The binder covered a mostly helical face of a carrier domain-containing protein from Bacteroidota, where exposed leucines and isoleucines lie between clusters of acidic side chains.

Target sequence: MENFLEQMAEIMEVDSVKKEDAIQSFEAWDSLATLSIIALADEEYGVSLVNQEIIDSNTIEGLYNLIQSKK

The starting antibody Fv, with each chain numbered sequentially: VH: EVQLVESGAEVKKPGASVKVSCKASGYLSIRDLIHWVRQAPGQRLEWMGWIAPLLPLEKYSQKFQDRVTITRDTSASTAYMELSSLRSEDTAIYYCARQRLSVSRSGSSLFTYALDYWGQGTLVTVSS VL: QSALTQPASVSGSPGQSITISCTGTSSDIGGYDYVSWFQQHPGKAPKLMLYDVSKRPSGVSSRFSGSKSGNTASLTISGLQAEDEADYYCSSGIRRKPIVFGGGTKLTVL

In silico complex, binder last:
Amino acid sequence: MENFLEQMAEIMEVDSVKKEDAIQSFEAWDSLATLSIIALADEEYGVSLVNQEIIDSNTIEGLYNLIQSKK
Amino acid sequence: EVQLVESGAEVKKPGASVKVSCKASGYLSIRDLIHWVRQAPGQRLEWMGWIAPLLPLEKYSQKFQDRVTITRDTSASTAYMELSSLRSEDTAIYYCARQRLSVSRSGSSLFTYALDYWGQGTLVTVSS
Amino acid sequence: QSALTQPASVSGSPGQSITISCTGTSSDIGGYDYVSWFQQHPGKAPKLMLYDVSKRPSGVSSRFSGSKSGNTASLTISGLQAEDEADYYCSSGIRRKPIVFGGGTKLTVL
């Protein structure tokens, strides 16, 4: 979890994120952020994501739980 | 290994449009981007935009966004760049190039932004 | 498009080492490790020689090395050979900005 929060903070271009943060609330949320999340999930966690799954996760914690459930 | 093969050279008149294709052979990943970069005679490389060939994601250079359209045909593993309202200044070699968005295991950056495979280039000549 | 600054030309003799500089700002080269170097022979497409400042793609000679200090990245070619005569471009990618290229450096092997 802590490593994932650091990776998401880098993707969203902020100093830190909280697990409760809404994914779509970040200023950096765009097509590059989406692609970066897909790349991170694939390479670091071995999990394939599509855009709609990321949106439906709602929060940083929701996204993490989705990734863990697909492992 | 990926190979990028571009369409042949084109001669166009001012005001016309040109559409250059870039067919990928070999493995493309959901994390891959195809960039378009041009080089006028004796000039530096100039980025035009990118498209994700397997996702509905693209980005355009602000300079070109009003005249360029980048599209894809996923079933043909092909990206396209169309430039409209051509001027003599658009005479250049147009390259496609692949970027694999990869997580860096070392260094200060999470991702790699390398253009590792390039097409052979398509000469577009705009003359009256 | 902002540009990265490179010397217009450099030269060296076979067997020597040469260094090509690429200077940007704290918001690109100084702040991030997204520096690439490309070799371009006349009439050919650019070839990636280095990425992430110092990493070599498979098939690139260990004579090519890279480094960064402050806002300046450097490409060093050791054991200079005639086939190294080409144009060399640096680039820097920044997450939300377009890829920016240097103006290029012509390397002549005398």

All structures and binding changes here were predicted computationally, and none was confirmed by measurement. Each variant was built on the template, meaning the best design so far, and compared with it.

The first variant was heavy S29T+L57R+S109T. Leu57 in CDR-H2 had rested against target Ser31 and Leu35, while the serines grazed target Asp42 and Glu10, respectively. Our calculations indicated that the combination disfavored complex formation. No reliable complex emerged, so the cause remained unclear.

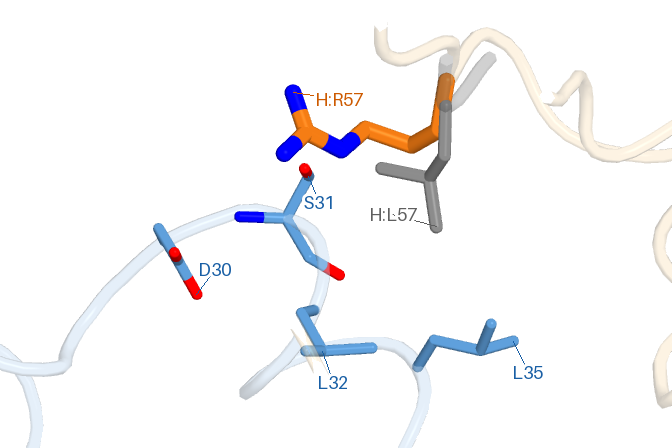
Heavy L57R overlaid on the earlier pose near target Asp30, Ser31, Leu32 and Leu35, with the old side chain gray, the new one orange and target residues blue. Here and below, any dashes link polar atoms that lie close in one sampled model; the text goes by what most predictions agree on, which may be fewer bonds.

Heavy L33Y+L57A+L110K replaced three leucines. The first two had contacted target Leu35, while Leu110 in CDR-H3 lay against target Gln7, Glu10 and Ile11. The substitutions were predicted to weaken binding. The binding geometry was again uncertain, though losing three hydrophobic side chains together may have been costly.

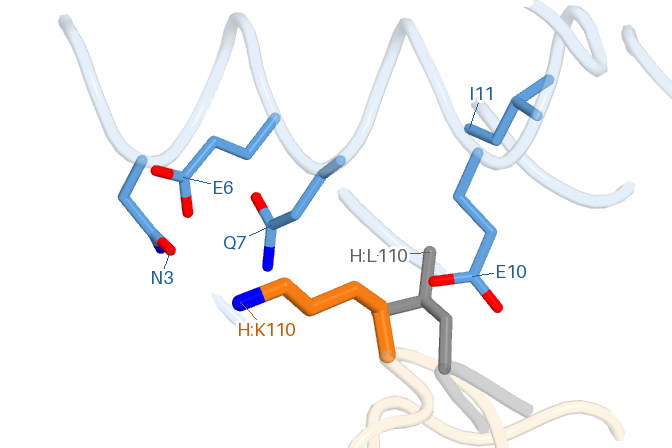
Heavy L110K beside target Gln7, Glu10 and Ile11.

Heavy A52P changed a CDR-H2 alanine with no consistent target contact. Predicted binding was preserved, and the template stayed. The proline reached target Leu35, but light Arg95 lost its contacts with target Glu10, perhaps cancelling the gain.

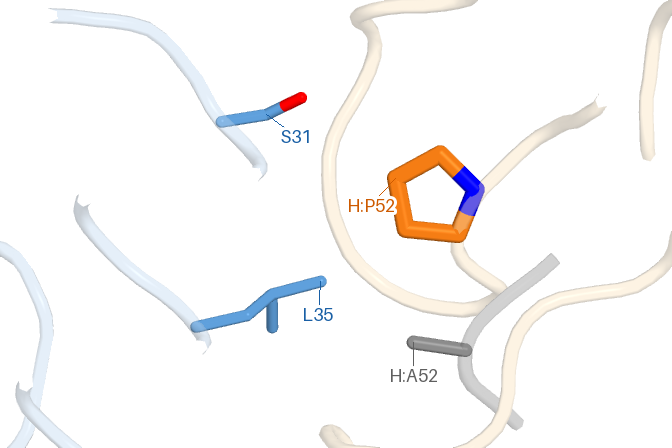
Heavy A52P near target Ser31 and Leu35.

Heavy L57H+R105K+L110Y revisited two leucines and replaced Arg105, which had formed a salt bridge with target Glu44. As a result, computed affinity held, and the template was unchanged. His57 hydrogen-bonded to target Ser31 and Tyr110 to target Glu6, possibly offsetting the loss of that salt bridge and of the backbone hydrogen bond to Glu10.

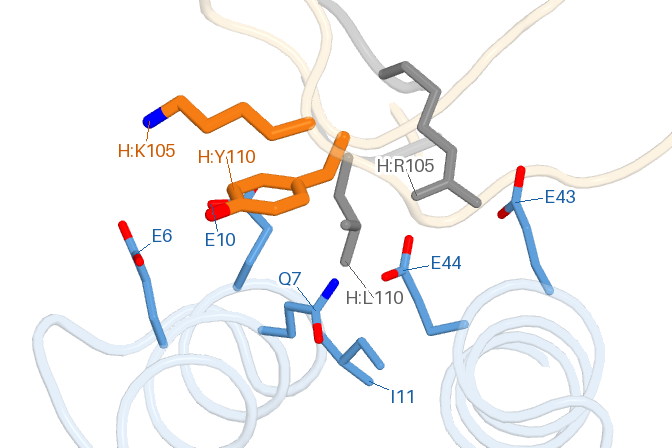
Heavy L110Y and R105K with target Glu6, Gln7, Glu10 and Glu44.

Heavy L101I came with light G93K+R95K. Heavy Leu101 had covered target Leu35 and Ala39. In CDR-L3, Gly93 had no steady partner, while Arg95 contacted target Glu10 and Leu32 and paired with Glu13. This variant was expected to bind more tightly and became the template. Ile101 kept the leucine's contacts, and Lys93 took over the Glu13 salt bridge as Lys95 drew back. Heavy Trp50 also met target Ser31 and Leu32. The relocated charge may have suited Glu13 better, though no substitution was tested alone.

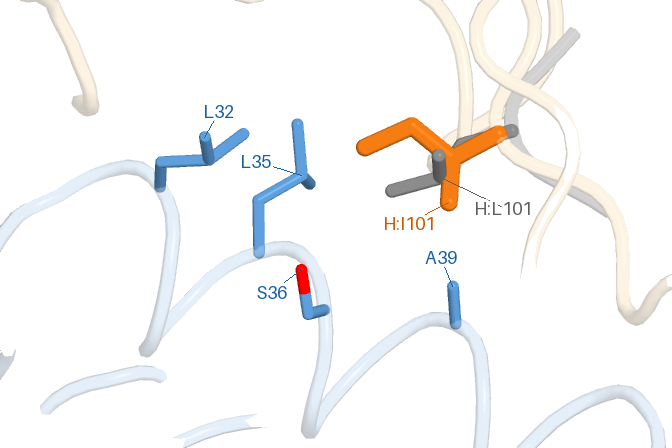
Heavy L101I among target Leu32, Leu35, Ser36 and Ala39.

Heavy L110N replaced a leucine that now lay against target Gln7 and Glu10, with a backbone hydrogen bond to the latter. In silico, affinity improved, and the substitution was carried forward. Asn110 kept that bond and added a side-chain hydrogen bond to Glu10. A small amide probably suited this polar patch because it could donate to the carboxylate, which leucine's side chain cannot.

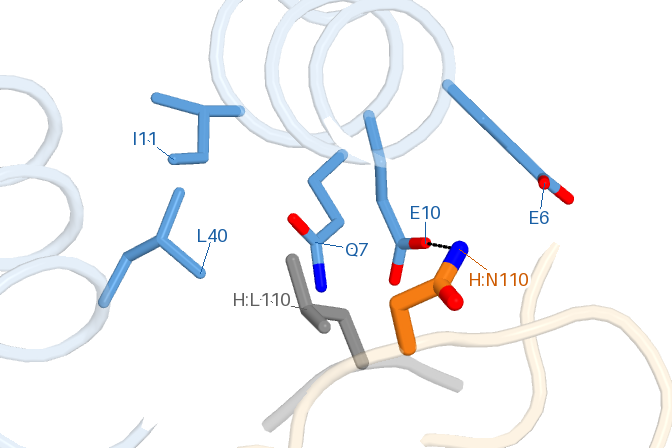
Heavy L110N beside target Gln7 and Glu10.

Heavy R105K+S109D was combined with light P98K. Arg105 had paired with target Glu44, Ser109 had brushed target Glu10, and Pro98 had skimmed target Leu32. Our calculations indicated that this strongly disfavored complex formation. No dependable model resulted. R105K had been tolerated in another combination, so an aspartate near Glu10 and the lost proline were the likelier suspects.

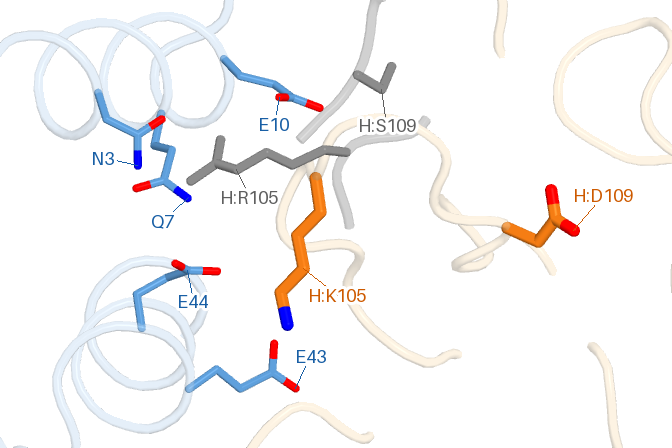
Heavy R105K and S109D near target Glu10, Glu43 and Glu44.

In heavy D32I+V103Y+S109N, the most engaged residue replaced was Val103, which contacted target Leu40 and hydrogen-bonded to Glu43 through its backbone. Asp32 and Ser109 had only grazed target Leu35 and Glu10. The set was predicted to weaken binding. Tyr103 added a hydrogen bond to target Gln7, but heavy Ile30 and Arg31 lost packing against target Asp42, suggesting that the fit had shifted.

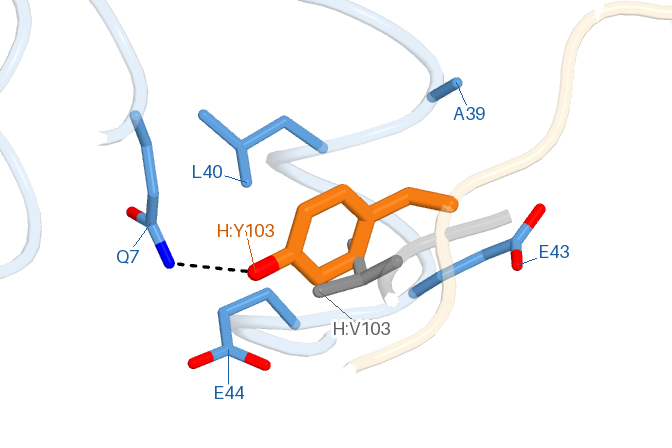
Heavy V103Y with target Gln7, Leu40, Glu43 and Glu44.

Heavy S109H joined light K95H+P98I. Lys95 had leaned on target Glu13, while the serine and proline lay at the fringes of target Glu10 and Leu32. Modelled binding was greatly diminished. His95 hydrogen-bonded to Glu13, and Ile98 met Leu32 as light Lys93 left it. These contacts hardly explained the drop, although removing a positive charge beside an acidic surface may have contributed.

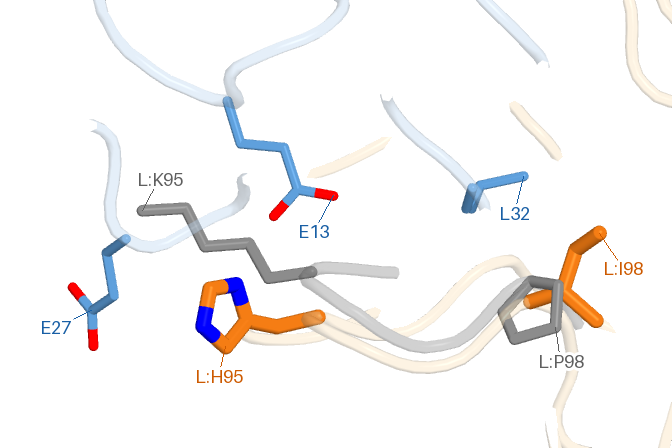
Light K95H and P98I near target Glu13, Glu27 and Leu32.

Heavy S109G alone removed the side chain at that marginal contact with target Glu10. As a result, predicted affinity fell sharply. Gly109 still grazed Glu10, but distant contacts disappeared, including heavy Leu55 with target Ile38 and a backbone hydrogen bond from heavy Glu58 to target Ser31. Serine may have helped shape CDR-H3, which would fit the poor showing of the other variants that replaced it.

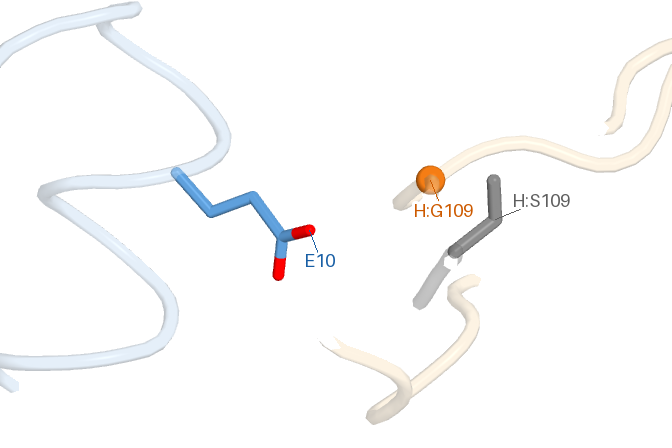
Heavy S109G beside target Glu10, with the old binder overlaid on the new pose.

Heavy S102R changed a CDR-H3 serine at the edge of target Glu43. The variant was expected to bind about as well as the template, which stayed in place. The arginine formed no salt bridge, so merely placing a positive charge near an acid apparently achieved little.

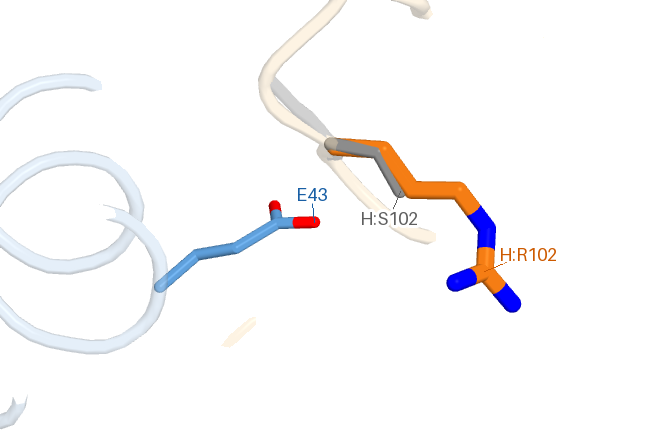
Heavy S102R beside target Glu43.

Heavy L57N+S102R+A114T repeated that substitution with two others. Leu57 had been lying against target Thr34 and Leu35, and Ala114 had no steady partner. In silico, affinity improved, and all three entered the template. Asn57 hydrogen-bonded to target Ser31, while heavy Ile101 and Tyr113 gained contact with target Leu32. Since S102R alone was neutral, the new hydrogen bond was a plausible contributor, though Thr114 could have acted indirectly.

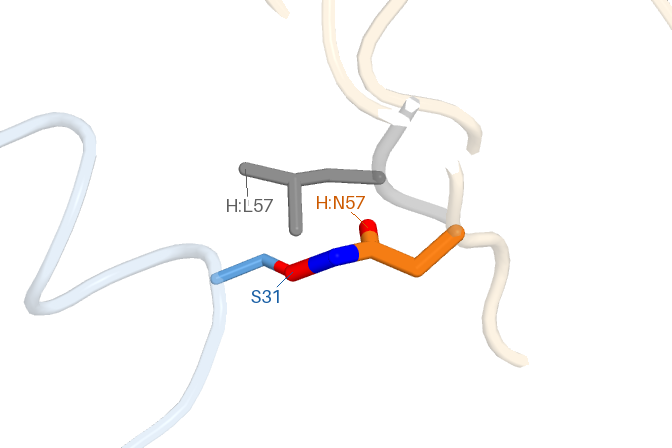
Heavy L57N beside target Ser31, with the old binder overlaid on the new pose.

Heavy L55M+R105K+N110E came next. Leu55 had contacted target Thr34, Leu35 and Asn51, Arg105 no longer had a steady partner, and Asn110 held target Glu10 through two hydrogen bonds. Our calculations indicated that the trio strongly disfavored complex formation. Met55 kept broadly similar packing, but Glu110 lost its hold on the target. Repulsion from Glu10 was a likely factor.

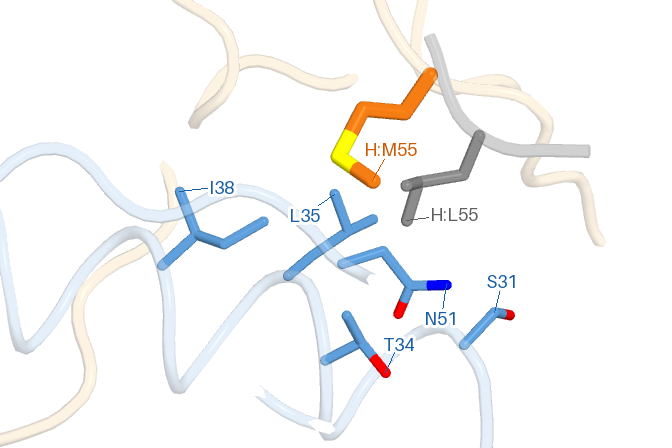
Heavy L55M with target Thr34, Leu35, Ile38 and Asn51.

Heavy D32Y+L33I+V103T altered two CDR-H1 residues near target Leu35, plus the valine against target Leu40 and Glu43. The combination was predicted to weaken binding greatly. Ile33 kept its contact, Tyr32 found none, and Thr103 added hydrogen bonds to target Glu43 and Glu44. However, heavy Arg31 lost target Ala39 and its salt bridge to Glu43, so disturbing CDR-H1 may have outweighed the new bonds.

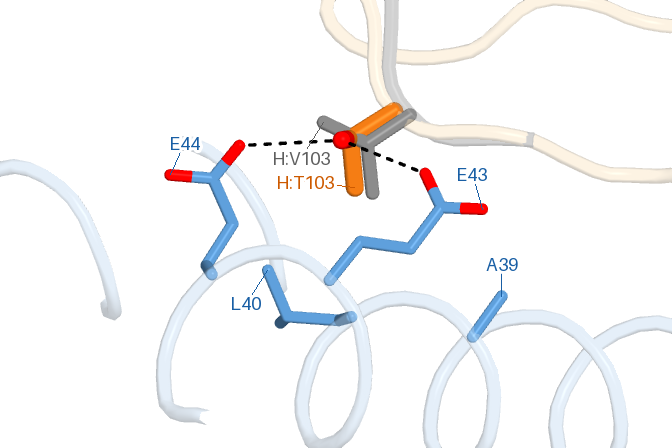
Heavy V103T near target Leu40, Glu43 and Glu44.

Heavy Y113F removed the hydroxyl from a tyrosine that lay against target Leu32 and hydrogen-bonded to Ser36. Computed binding was preserved, and the template kept its tyrosine. Phe113 retained the Leu32 contact, suggesting that the hydrogen bond contributed little overall.

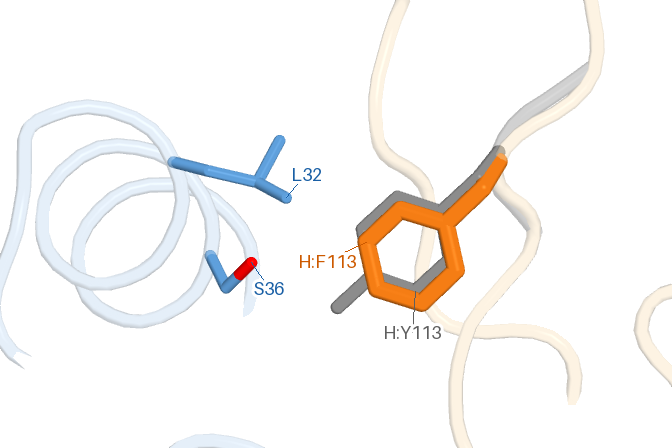
Heavy Y113F beside target Leu32 and Ser36.

In heavy R31K+L33F+R102Y, Arg31 had bridged target Asp42 and Glu43, Leu33 had contacted target Leu35, and Arg102 had only brushed Glu43. As a result of these substitutions, predicted affinity dropped steeply. Phe33 added target Leu32, but Lys31 paired only with Asp42, and heavy Lys59 lost its salt bridge to target Asp30. Arginine's broad guanidinium probably spanned two acids better than lysine could, although the larger Phe33 may also have shifted the fit.

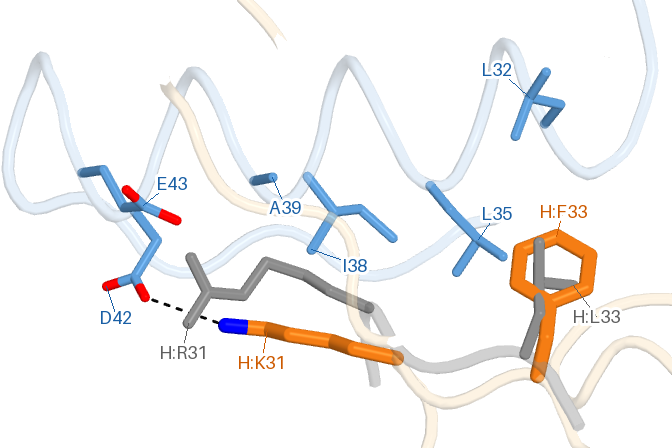
Heavy R31K and L33F with target Leu32, Leu35, Asp42 and Glu43.

The best design carried heavy L57N+L101I+S102R+L110N+A114T and light G93K+R95K. It had a confidently modelled interface and was predicted to bind far better than the start.

Final sequence: VH: EVQLVESGAEVKKPGASVKVSCKASGYLSIRDLIHWVRQAPGQRLEWMGWIAPLLPNEKYSQKFQDRVTITRDTSASTAYMELSSLRSEDTAIYYCARQRIRVSRSGSSNFTYTLDYWGQGTLVTVSS VL: QSALTQPASVSGSPGQSITISCTGTSSDIGGYDYVSWFQQHPGKAPKLMLYDVSKRPSGVSSRFSGSKSGNTASLTISGLQAEDEADYYCSSKIKRKPIVFGGGTKLTVL

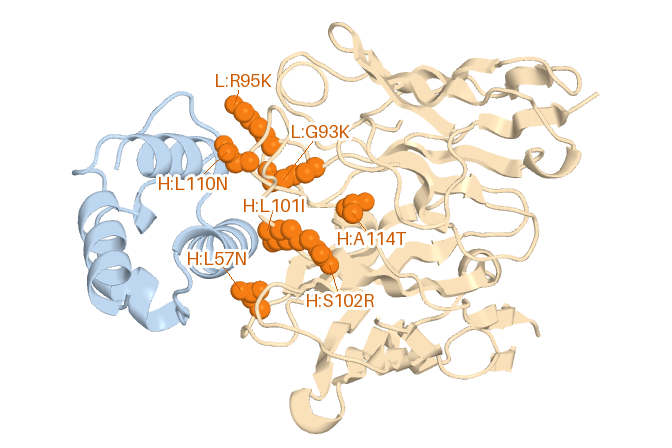
The final complex, with the target pale blue, the binder pale orange and side chains that differ from the start as orange spheres.

For this target, the predictions favored a hydrophobic center with polar partners around it. Target Leu32, Leu35, Ile38 and Leu40 were covered by aliphatic side chains at heavy 30, 33, 55, 101 and 103 and by rings at heavy 111 and 113. The acidic rim suited positive residues that actually reached it: heavy Arg31 for Asp42 and Glu43, heavy Lys59 for Asp30, light Lys93 for Glu13 and light Arg96 for Glu27. Small amides at heavy 110 and 57 suited target Glu10 and Ser31, with the clearest evidence at 110.

The predictions argued against replacing heavy Ser109, despite its slight contact. Less certainly, because the substitutions came in groups, they discouraged acidic side chains near target Glu10 and changes to heavy 31 through 33 or light Pro98. Extra contacts were no guarantee of better predicted binding, especially when existing ones were lost.